Designing a minibinder for a pRiA4b Orf3-like protein

The target is a plasmid pRiA4b Orf3-like domain-containing protein from Gammaproteobacteria. Its binding site combines largely hydrophobic helical surfaces with loops bearing acidic and aromatic side chains.

The target sequence, possibly one domain of the full protein, is: MKTYTIKVALRDVSPMVWRRFRLASDTSLAYLHFIIQIAHGWDDEYLHKFRIYGKDYGIYHEGGIAFSDNPFHVTLETLKLEVGDRFTYEYNFFESWLHDIRVEEIKDNCSKKVPSCLGGNNIPGVTAFEEMDKMLEFAQALAEADDSTTIGEL

The starting design is a helical minibinder of 77 residues: GLEKMDRLFEEARAKMKATEDEQELLRILRNFIRSMLEVVEEAKEDEEVSEEEVRELERVMRDKIAYMVRPFKRKIQ

Folding the sequences together gives this model.
Amino acid sequence: MKTYTIKVALRDVSPMVWRRFRLASDTSLAYLHFIIQIAHGWDDEYLHKFRIYGKDYGIYHEGGIAFSDNPFHVTLETLKLEVGDRFTYEYNFFESWLHDIRVEEIKDNCSKKVPSCLGGNNIPGVTAFEEMDKMLEFAQALAEADDSTTIGEL
Amino acid sequence: GLEKMDRLFEEARAKMKATEDEQELLRILRNFIRSMLEVVEEAKEDEEVSEEEVRELERVMRDKIAYMVRPFKRKIQ
């Protein structure tokens, strides 16, 4: 399985706020956005964008930037990234929380677990990937529930 | 496949934006998730759809579902 190791670091912050992830090559930009949001404890309340090789990507929201590509279909592999490449992720265009993302490693035949967090600042006892799994478990429970089920019963 | 998922996603997003009622939001979300699961199951049964294409649909479904569920993140914890 082809994997990417990336380091995501919030720019101009000391001490450095960062995470290092090992991701499958078919990881979408939409998924990467969610992982960055969850890792910071953010609620996706502001606009975001990636800038990669001079082109912007993001999930469209009315009143925001229109993007030419669908981030759910754009993966790390389709971007043809190389080791040493850098790109950015910006969240909240008024505060400009800008992240530098660096491709540290690309492995063609990795047997290690993906996705994984390999390092970074501590976050409360639930990792970004565990929170993603809980969200998907909620979705499964909701799909199986009858129409009268309340959110508390889930 | 992917084109139907994109259409269902945009339709569900529009419906959820039009209401603040929690029960209606849950109904819209439930129907969306069920529709996405149906797209994947239809693809699995279609002999002309490769296993790689099915895996792509499953990944896109997962990512779109995660997007739609995100407003409920705090209630899930």

All structures and outcomes here are computed predictions that have not been verified by measurement. Each mutant is made from the best design so far, and its replacement is carried forward only if it comes out ahead.

We begin with D63Q in the binder's third helix, where the aspartate hydrogen-bonds to target S28 and rests against Y31 and F72. D63Q is predicted to weaken binding. Glutamine keeps the same partners, so the local contacts do not explain the result. Its extra length may disturb the surrounding fit, since binder Y67 loses contact with target F34, among other shifts.

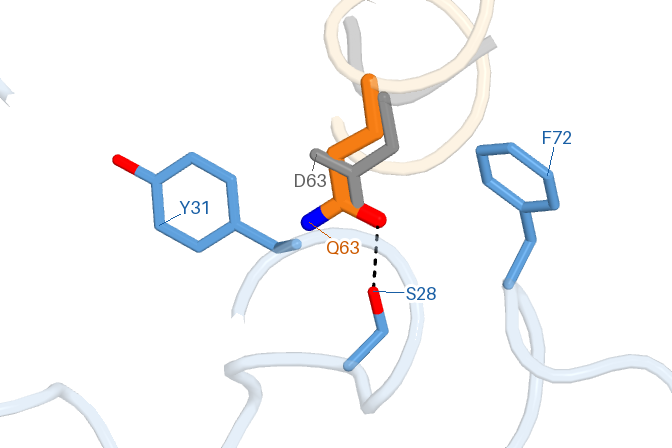
D63Q beside target S28, Y31 and F72, with the old side chain gray, the new one orange and target residues blue. Only one of the repeated predictions is pictured each time, with dashes for its possible hydrogen bonds; a bond that most other predictions lack is treated as absent in the text.

R30W changes a second-helix arginine that contacts target L142 and forms a salt bridge with D147. If tested, this mutant is expected to come out behind the best design so far. Tryptophan hydrogen-bonds to the target backbone at L142 and A145, but the link to D147 is gone. A neutral ring probably suits this acidic loop less well than a flexible, positive side chain.

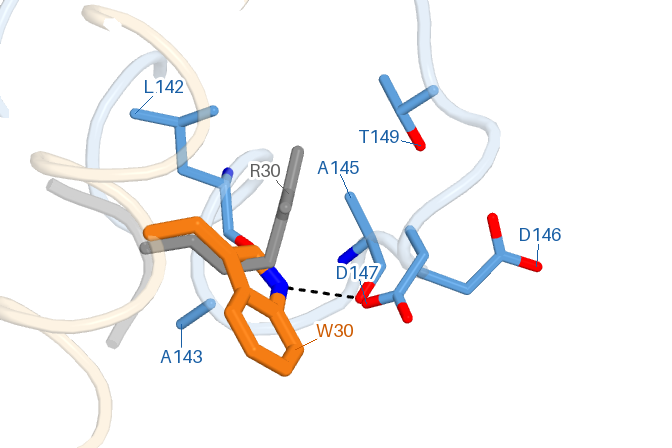
R30W near target L142, A145 and D147.

R70M replaces a third-helix arginine that lies against target D44 in a salt bridge. In the prediction, it renders the binder stickier toward the target, and this mutant becomes the best design so far. Methionine settles against target F34, I38 and M135, while binder R74 gains a hydrogen bond to the backbone of target G41. Covering this hydrophobic patch is probably worth more than the lost charge pair.

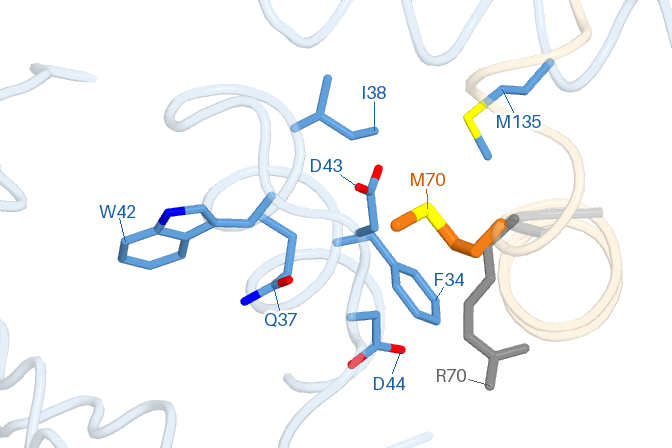
R70M among target F34, I38, D44 and M135.

One helical turn along, R74M replaces the arginine that bonds to the backbone of target G41 and pairs with D43. In this model, the replacement appears to leave the binder far worse at binding the target. Methionine still touches D43 but makes neither polar interaction, and binder K73 loses its hydrogen bond to the backbone of target W42. The likely cost is crowding a carboxylate without offering it a polar partner.

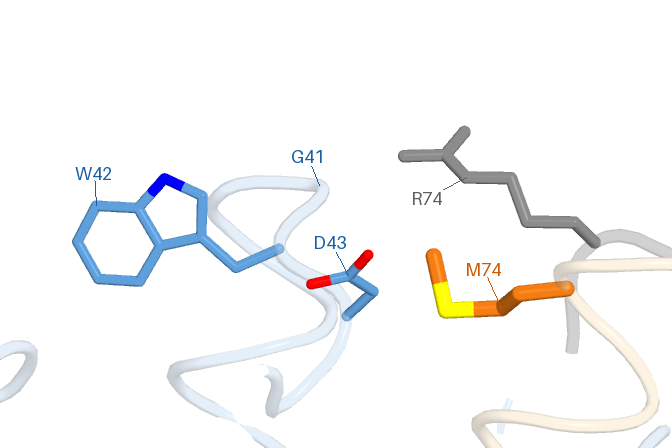
R74M beside target G41, W42 and D43.

In the first helix, D6S shortens an aspartate that hydrogen-bonds to target H73. With D6S in place, predicted binding stays about level. Serine only grazes target N70 and H73, which suggests that the original hydrogen bond contributes little.

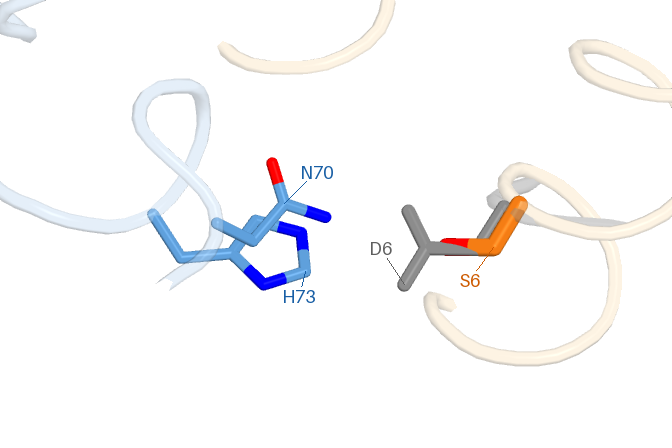
D6S near target N70 and H73.

L2S changes a leucine near the binder's amino terminus that just brushes target H73. It has essentially no effect on computed binding. Serine makes equally faint contact, so this position probably lies too far toward the edge of the interface for its chemistry to matter much.

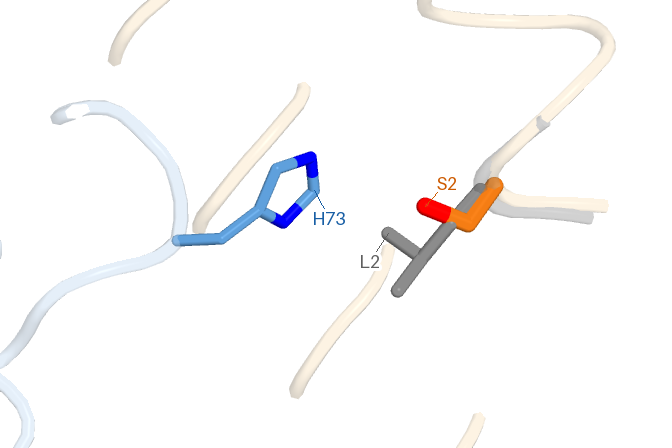
L2S near target H73.

M70K puts lysine in place of the binder methionine lying against target F34, I38 and M135. By prediction, this mutant should fall behind the best design so far. Lysine keeps the M135 contact and hydrogen-bonds to the backbone of target W42, but leaves F34 and I38. Meanwhile, binder K73 loses its own bonds to target W42 and D43. Both arginine and lysine trail methionine here, suggesting that the patch prefers an uncharged, hydrophobic tip.

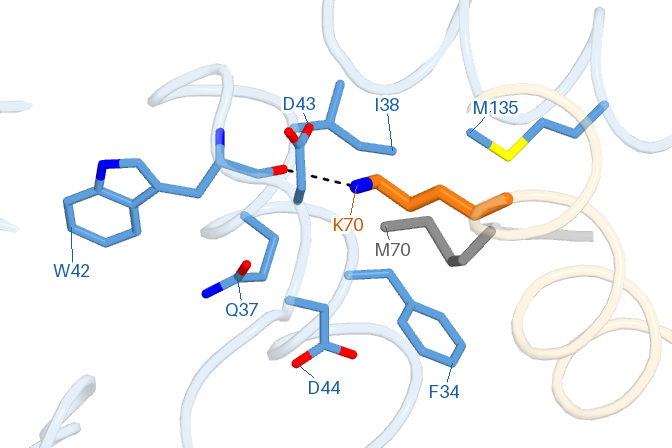
M70K among target F34, I38, W42 and M135.

K64R exchanges one positive side chain for another in the third helix, where lysine leans on target F72. The replacement makes the modelled binder less sticky toward the target. Arginine touches the same ring and no contact is lost, so the contacts offer no clear explanation. Conserving charge does not guarantee the same outcome.

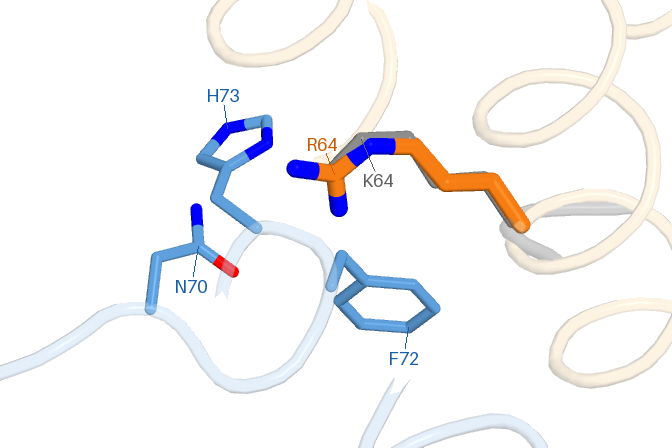
K64R beside target N70, F72 and H73.

D6G removes the first-helix side chain that hydrogen-bonds to target H73. In this model, the binder appears no better or worse at binding. Glycine makes no lasting contact with the target. Together with the serine mutant, this suggests that the bond is dispensable, perhaps because water satisfies the histidine about as well.

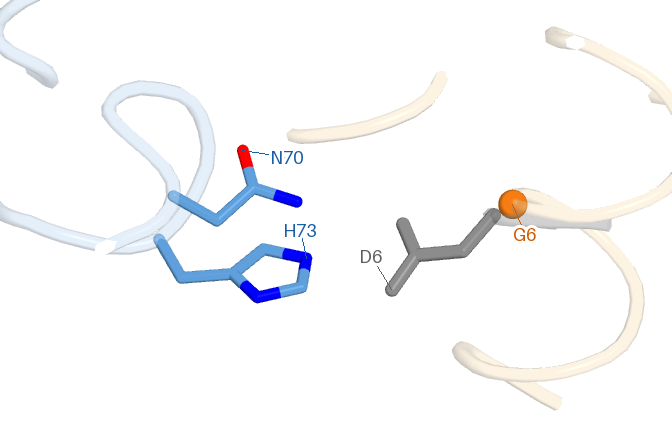
D6G near target N70 and H73.

A66I enlarges a third-helix alanine that touches target F34 and M132. With A66I in place, predicted binding rises, and the replacement joins R70M in the best design so far. Isoleucine keeps both contacts and also reaches target Y31 and L136, while neighboring binder I65 comes against L136 too. The branched side chain probably fills hydrophobic space that a methyl group leaves open. Binder positions 66 and 70 lie one turn apart and share target F34, so they present a continuous nonpolar face.

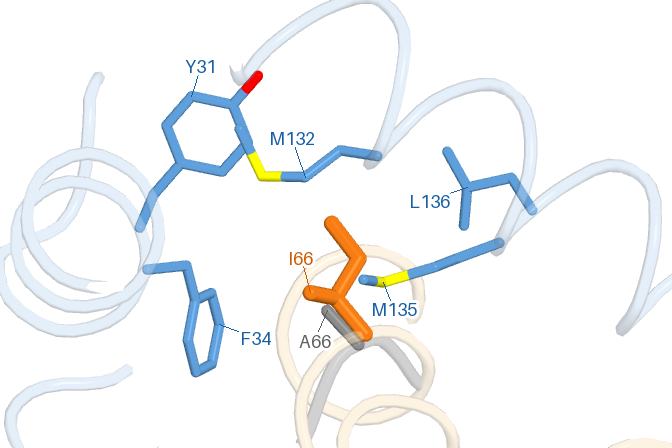
A66I among target Y31, F34, M132 and L136.

K17H replaces a first-helix lysine that forms a salt bridge with target E62. It has no appreciable effect on predicted binding. Histidine scarcely reaches the glutamate, so the bridge seems to add little. This is common for charge pairs, whose attraction is offset by the cost of shedding water.

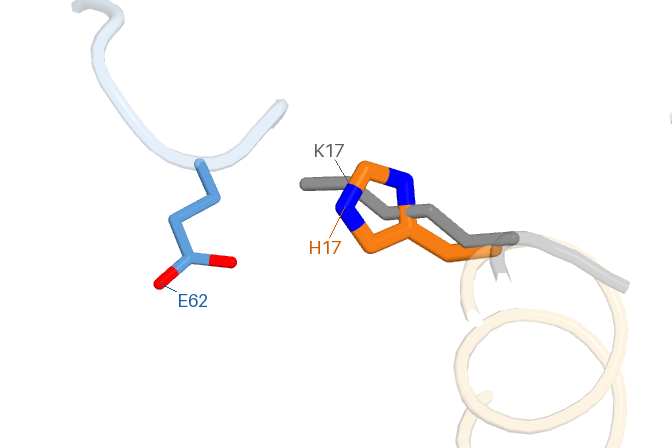
K17H near target E62.

R74H puts histidine in place of the binder arginine that bonds to the backbone of target G41 and pairs with D43. If tested, it is expected to come out roughly level with the best design so far. Histidine rests against D43 and hydrogen-bonds to it, though binder M70 loses contact with target F34. Since histidine is tolerated and methionine is not, the likely requirement is a polar partner for D43, with or without a full positive charge. Arginine stays in the design.

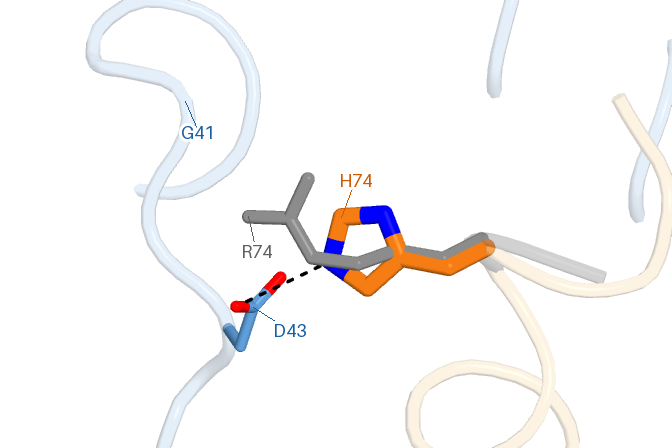
R74H beside target G41 and D43.

R62V shortens a third-helix arginine that lies along target Y31 and L136. The computed binder is left about as sticky as before. Valine retains only L136, and some nearby packing is lost, including that of binder I66 on target M132. Neither the reach nor the charge of arginine seems essential here.

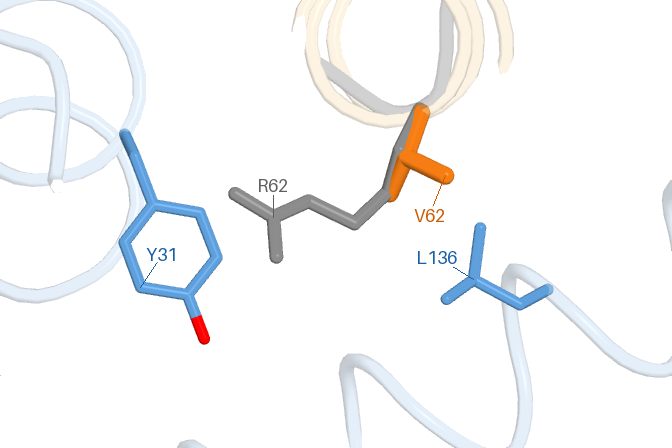
R62V beside target Y31 and L136.

F9L changes a first-helix phenylalanine that sits against target F72. In this model, it appears to leave binding neither better nor worse. Leucine touches the same ring, suggesting that a nonpolar side chain serves here without having to be aromatic.

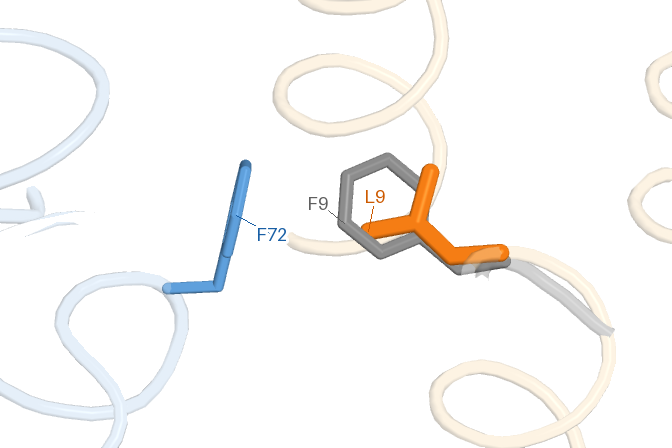
F9L beside target F72.

R59K replaces a third-helix arginine that engages target D26 through packing, a salt bridge and a backbone hydrogen bond. With lysine in place, modelled binding holds about steady. Only the packing remains, so the polar links probably matter little. That salt bridge also comes and goes in mutants changed elsewhere, as a loosely held interaction might.

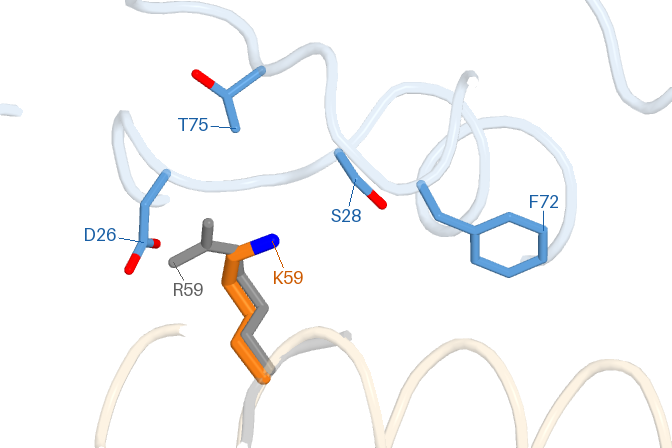
R59K near target D26, S28, F72 and T75.

R34M replaces a second-helix arginine that hydrogen-bonds to the target backbone at A143 and A145 and, in the current design, pairs with D147. It is predicted to have little effect on binding. Methionine simply rests on target A143, while binder R30 picks up a hydrogen bond to the backbone of A145. That neighbor may partly compensate for the lost bonds.

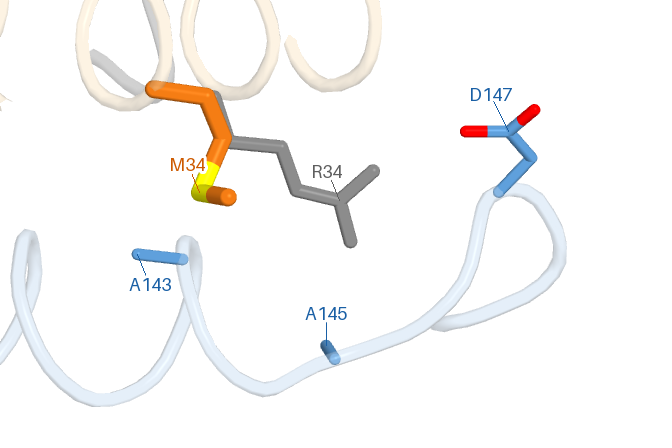
R34M beside target A143, A145 and D147.

R62W places a large ring where the binder's arginine touches target Y31 and L136. By prediction, this mutant should run about even with the best design so far. Tryptophan keeps L136 and trades Y31 for target Q140. Arginine, valine and tryptophan all touch L136 and fare alike, so added bulk seems to earn nothing here.

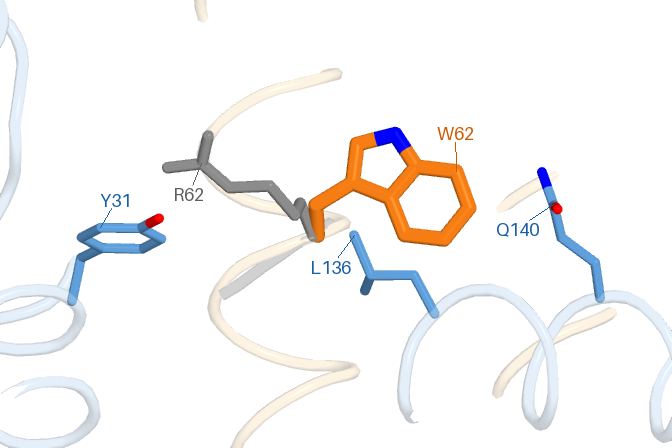
R62W beside target Y31, L136 and Q140.

The best design overall carries A66I/R70M. It is predicted to bind far better than the starting design, and its interface is modelled with confidence.

Its sequence is: GLEKMDRLFEEARAKMKATEDEQELLRILRNFIRSMLEVVEEAKEDEEVSEEEVRELERVMRDKIIYMVMPFKRKIQ

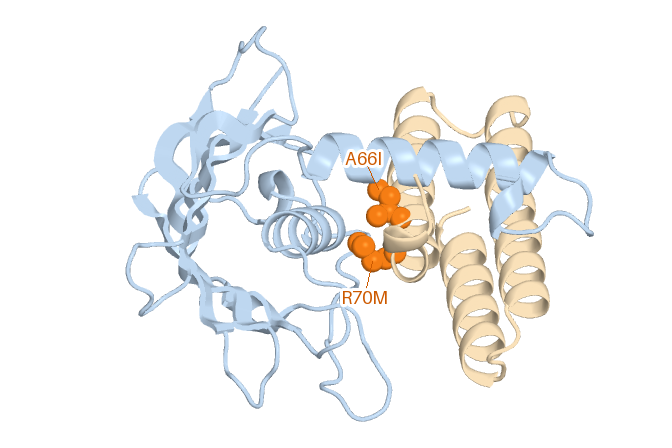
The final complex, with the target pale blue, the binder pale orange and the A66I/R70M side chains as orange spheres.

For this target, the predictions favor a binder whose third helix presents a hydrophobic face with polar residues at either end. Isoleucine at binder position 66 and methionine at 70 together cover target Y31, F34, I38, M132, M135 and L136. At one end, binder position 74 needs a polar partner for target D43, either arginine or histidine. At the other, binder D63 and K64 are preferred against target F72. On the second helix, the predictions favor R30 beside target D147.

Binder positions 2, 6, 9, 17, 34, 59 and 62 tolerate the replacements tried, one at a time, even when a hydrogen bond or salt bridge disappears. The predictions argue against a side chain as small as alanine at 66, a positive charge at 70, tryptophan at 30, glutamine at 63 and arginine at 64, and strongly against nonpolar methionine at 74, where the binder meets an acidic loop of the target.